Antibody Fv mutations against a mycobacterial PknH-like domain

The target was a PknH-like extracellular domain-containing protein from Mycobacterium. The site comprised a helix near the end of its sequence and the neighbouring loops and strands.

Target: MASEPGDNNDHWVNQAVVSFPSAAKASSFVETTAGKWKNCAGKTVTVTNKSKTYRWTFAQVVGSPPRITMLETQEGAEGWECQRAMSVANNVIVDINSCGYHITDQGGALVDKIHKETKY

Starting Fv: VH: EVQLVESGGGLVQPGGSLRLSCAASGFTIKYALIHWVRQAPGKGLEWVAYILPDLDLTDYADSVKGRFTISADTSKNTAYLQMNSLRAEDTAVYYCARDRKRKNGEVYNALAYWGQGTLVTVSS VL: DIQMTQSPSSLSASVGDRVTITCRASQDGYGFRAWYQQKPGKAPKLLIYSTDNLQSGVPSRFSGSGSGTDFTLTISSLQPEDFATYYCQQKYYSEFTFGQGTKVEIK

Co-folded model of the target and the binder:
Amino acid sequence: MASEPGDNNDHWVNQAVVSFPSAAKASSFVETTAGKWKNCAGKTVTVTNKSKTYRWTFAQVVGSPPRITMLETQEGAEGWECQRAMSVANNVIVDINSCGYHITDQGGALVDKIHKETKY
Amino acid sequence: EVQLVESGGGLVQPGGSLRLSCAASGFTIKYALIHWVRQAPGKGLEWVAYILPDLDLTDYADSVKGRFTISADTSKNTAYLQMNSLRAEDTAVYYCARDRKRKNGEVYNALAYWGQGTLVTVSS
Amino acid sequence: DIQMTQSPSSLSASVGDRVTITCRASQDGYGFRAWYQQKPGKAPKLLIYSTDNLQSGVPSRFSGSGSGTDFTLTISSLQPEDFATYYCQQKYYSEFTFGQGTKVEIK
């Protein structure tokens, strides 16, 4: 997980805006993604990257297509969390991962703002 | 205890400017969505703007975009609404409000905490 | 852009009556629906959040329901202290929109 230098908090944001060939295909992607996120809800998953091992505990999926979020908490990391947020409008998906020690709704707020301003 | 206290309202002439303050206590505004909502005399509620200070993320109602600027000073735990080019239709009680407290990763986007409001009167 | 229409704009009812207030939005806010009570000279008070969840400290006679573009507030047994104006609210993406209000008068 990346960190930013700051006063008293680090935070990290990754964002993607993806255009699909049709609204139906974009909606189908979010439906499939919601199902995948629900399979992880309540579980702790081990992720290994370049011989480093990280454990993430997943909360419940909040909302349903076309707008879903999920909180992920890193085990043993003093409260480091990521909010994954994904939303679709027409054929465009916005996918945000917002991380830090004081995550509230940074990811959700960001997907909402980006969709309002993208106009497809 | 969450508290929001507005100040800075008053009488101002059309075309004038005014800055409202929303002093928060019982939580840090850095990680909250802080809103301004106004209510003209005898009228309903109208959302004006919000800020999420952590990301400096803002949005505005079309009726005030370009004239009003929301900002925050996290060191003073205070949000501000700078109102420029004021018009008679901006006359209202201005409320500061905060989103409902998150629990277990849930976010509700409903305004659970409100100040008592500050009156802005725009008249010649 | 979002239009919010509350029905009725006012009503008069007796203590004990079941009261229903309806809100219709031009766009589906996908679960970010709330209801507020406001008494004269006071700030609004949150009653219902996320369509059907009762805010802490709000009497259980208040309930919310709805889906899509239509949602309702129900007061199952109207009390004298329920004289107030009620507002619906929706969030559609980053836009917050309130209905125009429903004034409830007790006979």

All structures and binding effects here were computed, not measured. Numbering is sequential along each chain. Antibody residues are labelled heavy or light, and unlabelled residues belong to the target.

The first mutant was heavy L33Y/L52F. Heavy L33, in CDR-H1, had no stable contact, while heavy L52, in CDR-H2, rested on Q106. The pair was expected to strengthen the complex and became the running best. The tyrosine hydrogen-bonded to D105 and packed against D105 and A109, and the phenylalanine covered Q106 and A109. The rings probably filled space beside the helix, though their contributions were not separated.

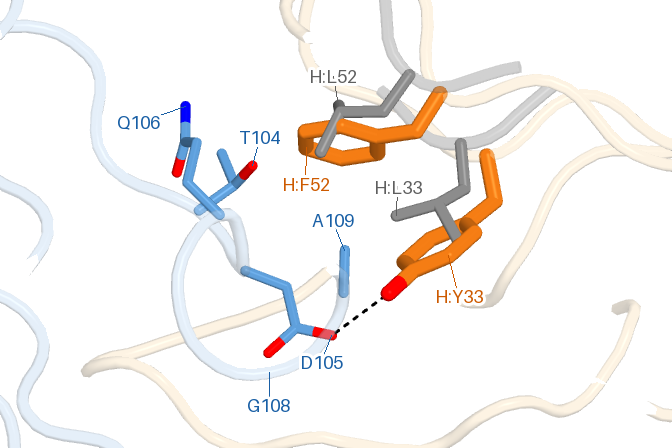
Heavy L33Y/L52F near target D105, Q106 and A109, with old side chains gray, new ones orange and target residues blue. In every panel, a dashed line is a polar contact in that particular model; the text goes by what most predictions agree on, which may be fewer bonds.

Heavy Y31D replaced a CDR-H1 tyrosine that lay against H102 and hydrogen-bonded to T104 through its backbone. The predicted binding call was a large loss. Aspartate kept the backbone bond but traded H102 for packing against T104, suggesting that covering the histidine mattered.

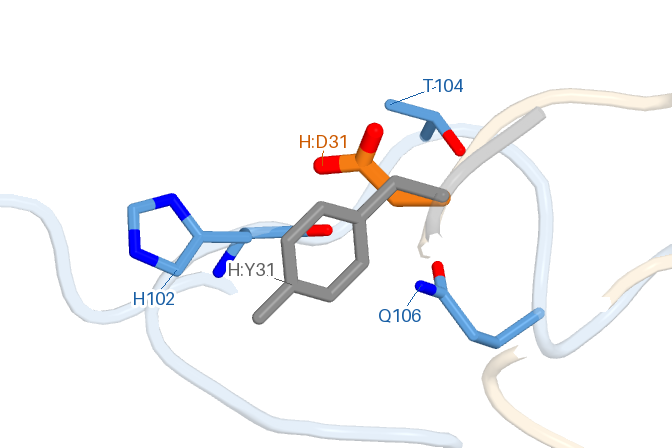
Heavy Y31D with target H102, T104 and Q106.

Light S94E changed a CDR-L3 serine touching D112. Against the running best, its modelled binding was judged far worse. Glutamate found no lasting partner and the antibody shifted, plausibly through repulsion from the acidic D112.

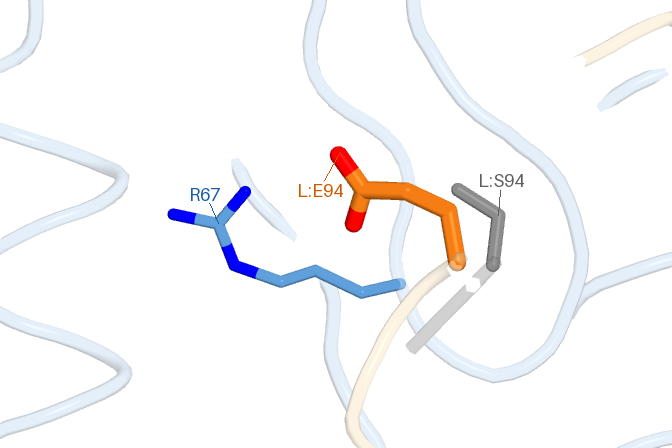
Light S94E with target R67, the old binder overlaid on the new pose.

Heavy F52Y/L55F/L57F enlarged three CDR-H2 residues that together covered Q106, A109, L110 and K113. It was expected to weaken the complex greatly. No reliable pose emerged, so crowding against the helix remained only a guess.

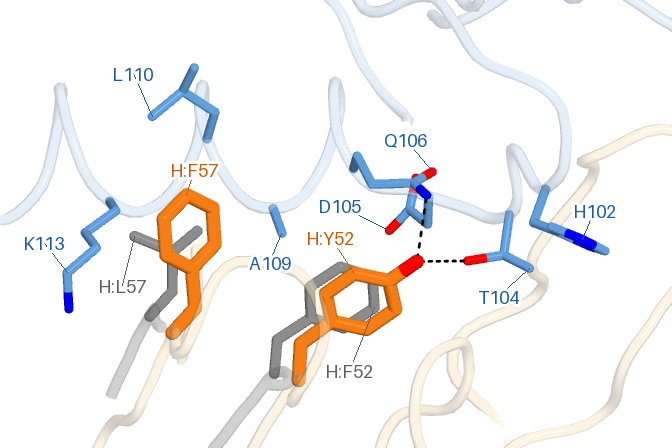
Heavy F52Y/L57F with target Q106, A109, L110 and K113.

Heavy Y31L/L57M altered the ring against H102 and the leucine against A109, L110 and K113. The computed call was a loss. Heavy L31 still reached H102 and T104, while the methionine exchanged L110 for D112. Losing either the ring or the hydrophobic L110 contact could have been responsible.

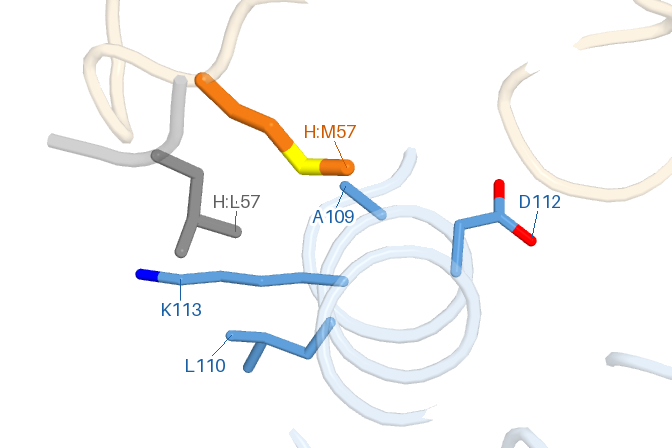
Heavy L57M with target A109, L110, D112 and K113.

Next came heavy T58S/D99N/E106V. The CDR-H2 threonine had a backbone hydrogen bond to K113; in CDR-H3, the aspartate had no regular partner and the glutamate touched V62. Predicted binding was judged better, and all three mutations joined the running best. The mutated positions kept the same contacts, while light F32 gained V62, light Y93 gained R67 and heavy D59 regained packing against K116. Valine plausibly suited the nonpolar V62 better than a carboxylate had, but no mutation was tested alone.

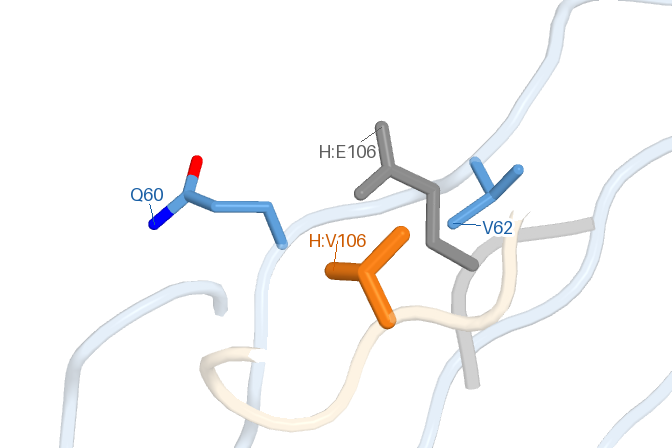
Heavy E106V with target Q60 and V62.

Heavy Y31Q/Y33H with light Y30S replaced three CDR1 tyrosines lying against H102, D105 and P66, respectively. The set was expected to weaken the complex severely. All three packing contacts vanished, although hydrogen bonds to T104 and D105 survived and the serine added bonds to the S64 backbone. Polar contacts apparently could not replace the broad rings.

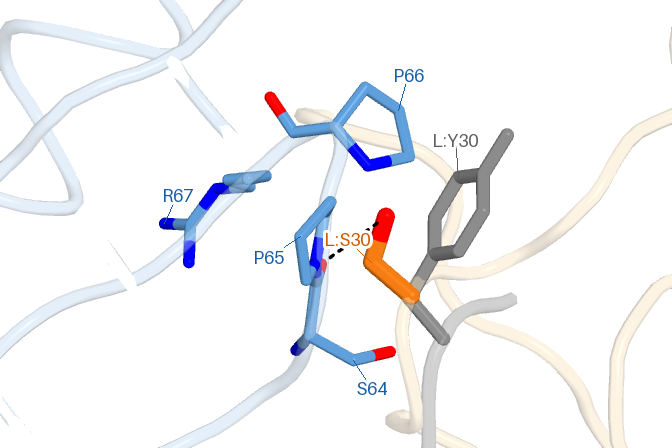
Light Y30S with target S64, P65, P66 and R67.

Heavy L57V shortened the leucine spanning A109, L110 and K113. The predicted call was a gain, making this the running best. Valine retained only K113, so the contacts did not explain the improvement.

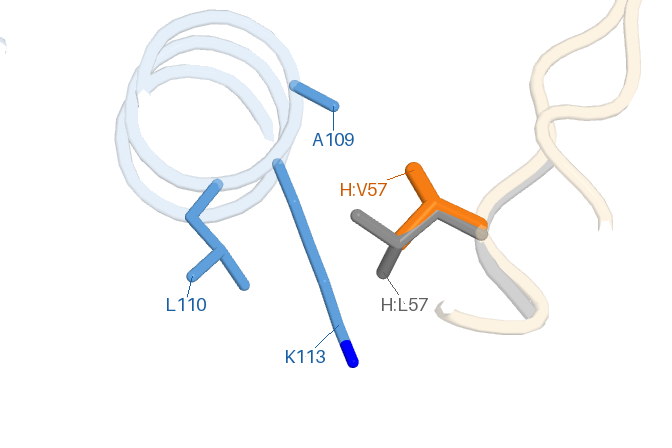
Heavy L57V with target A109, L110 and K113.

Heavy K101E/V107P changed a CDR-H3 lysine without a persistent contact and a valine touching T104 and D105. Its computed binding was judged about equivalent, and it was not kept. Glutamate also stayed unengaged, and proline held only D105, suggesting some tolerance at both positions.

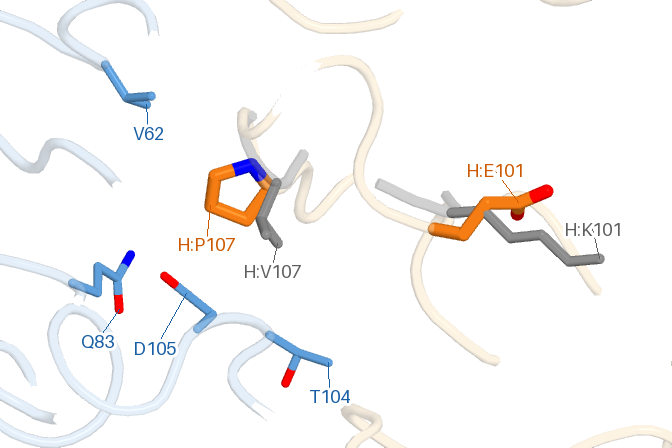
Heavy K101E/V107P with target V62, T104 and D105.

Heavy A32P altered a CDR-H1 alanine with no firm hold on the target. It was expected to leave the complex essentially unchanged and was set aside. Proline made no stable contact either, which probably explained the indifference.

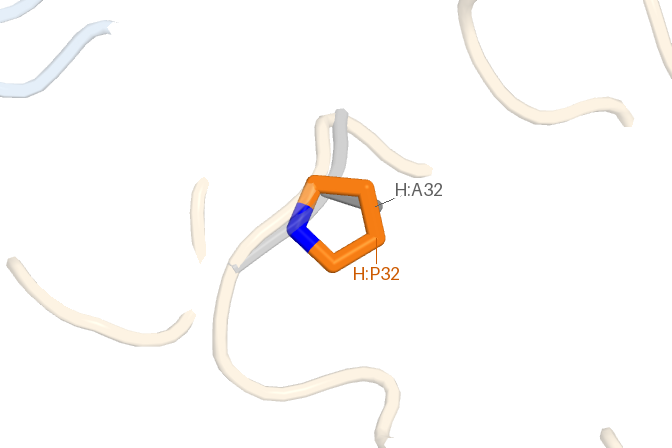
Heavy A32P, with no target residue near enough to draw.

Light K91R/Y93K changed two CDR-L3 residues. The original lysine formed a salt bridge with D112 close to R67, and the tyrosine lay against R67, D112 and H115. The modelled call was a large loss. Arginine preserved the bridge, but light K93 held none of the ring's contacts. Lost packing and extra positive charge near R67 were both plausible causes.

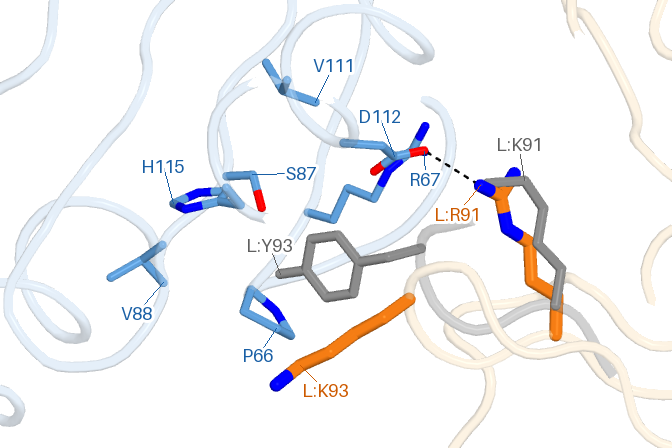
Light K91R/Y93K with target R67, D112 and H115.

Heavy G105M/V107L was combined with light S94R. The glycine had grazed A59 and L71, the valine had rested on T104 and D105, and the serine had brushed D112 and K116. Predicted binding was judged far worse than the running best. The pose moved: arginine reached K116, but methionine only skimmed V62, leucine lost its footing, and heavy V106 and light F32 both left V62. The added bulk may have displaced the loops.

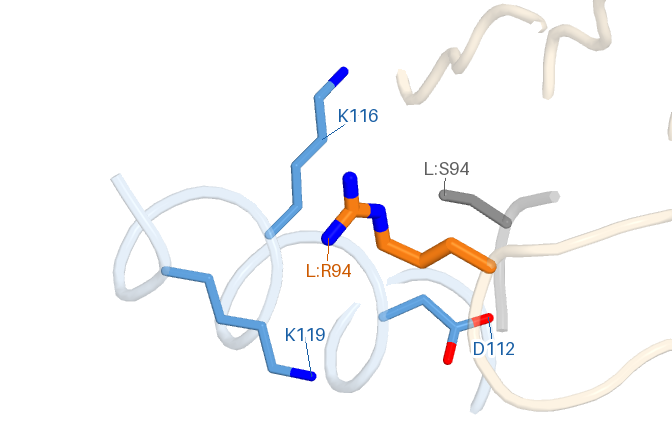
Light S94R with target D112, K116 and K119.

Light Y93A, on its own, removed the ring lying against R67, D112 and H115. It was expected to weaken the complex sharply. Alanine scarcely reached D112, and new heavy-chain contacts with A109 and K113 did not compensate. This pointed to the ring's packing as important, consistent with the earlier lysine mutant.

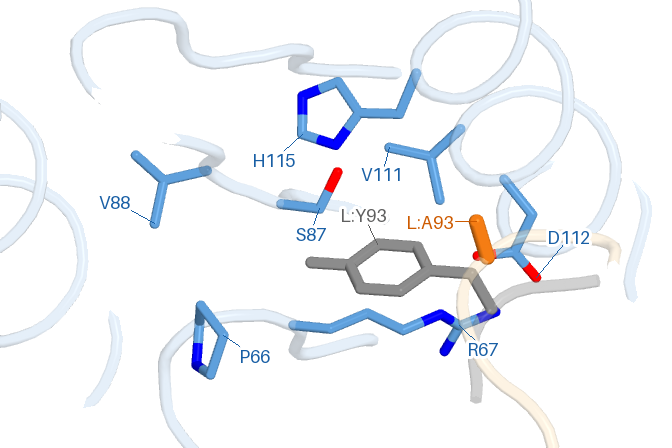
Light Y93A with target R67, D112 and H115.

Heavy R102P/V106I changed two CDR-H3 residues. The arginine had touched L71, formed a salt bridge with E81 and hydrogen-bonded to the I103 backbone, while the valine had touched V62. The computed call was a large loss. Proline met only T104, whereas isoleucine kept V62 and added Q60. Losing the arginine's network seemed the likelier cause, though it was not isolated.

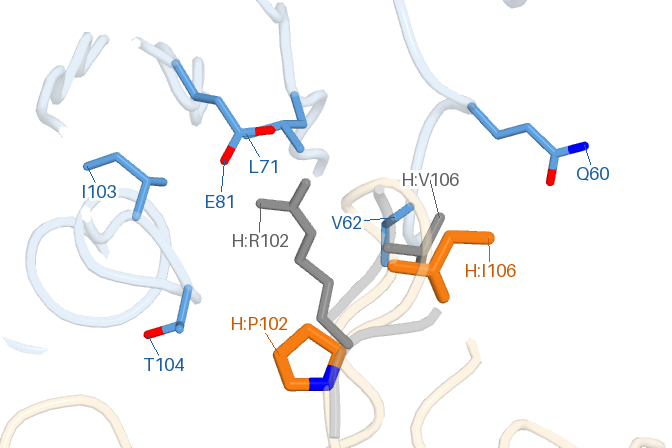
Heavy R102P/V106I with target V62, L71, E81 and I103.

Heavy R100M replaced a CDR-H3 arginine with no consistent target partner. Its modelled binding was judged about equal, and the running best stood. Methionine also found no partner. Elsewhere, light Y93 gained S87 and V111 while heavy R102 lost its I103 bond, changes that may have offset each other.

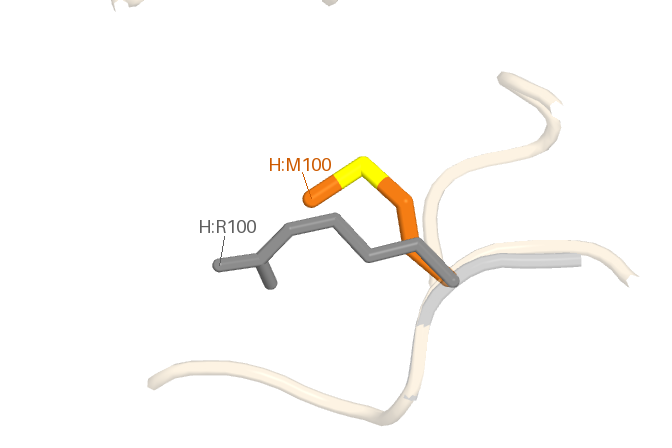
Heavy R100M, with no target residue within drawing distance.

The overall best carried heavy L33Y/L52F/L57V/T58S/D99N/E106V and the original light chain. It was predicted to bind far better than the start, with a confidently modelled interface.

Final Fv: VH: EVQLVESGGGLVQPGGSLRLSCAASGFTIKYAYIHWVRQAPGKGLEWVAYIFPDLDVSDYADSVKGRFTISADTSKNTAYLQMNSLRAEDTAVYYCARNRKRKNGVVYNALAYWGQGTLVTVSS VL: DIQMTQSPSSLSASVGDRVTITCRASQDGYGFRAWYQQKPGKAPKLLIYSTDNLQSGVPSRFSGSGSGTDFTLTISSLQPEDFATYYCQQKYYSEFTFGQGTKVEIK

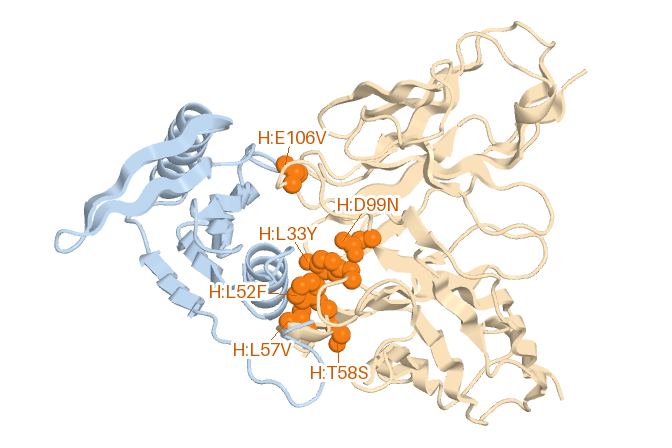
The final complex, with the target pale blue, the binder pale orange and the changed side chains as orange spheres.

Overall, the predictions favored aromatic side chains around the target helix and its preceding loop. Single mutants supported tyrosine at heavy 31 against H102 and at light 93 against R67, D112 and H115. Heavy Y33 and heavy F52 were favored as a pair over D105, Q106 and A109. A compact valine was preferred at heavy 57, and valine at heavy 106, facing V62, belonged to a favorable triple. The best model also kept salt bridges from heavy R102 to E81, light K91 to D112 and heavy D59 to K116.

The predictions disfavored stripping the interface tyrosines, enlarging three CDR-H2 residues at once, and placing an acid at light 94 beside D112, where the small serine fared best. Combinations that removed heavy R102, or added bulk at heavy 105, heavy 107 and light 94, were also strongly disfavored.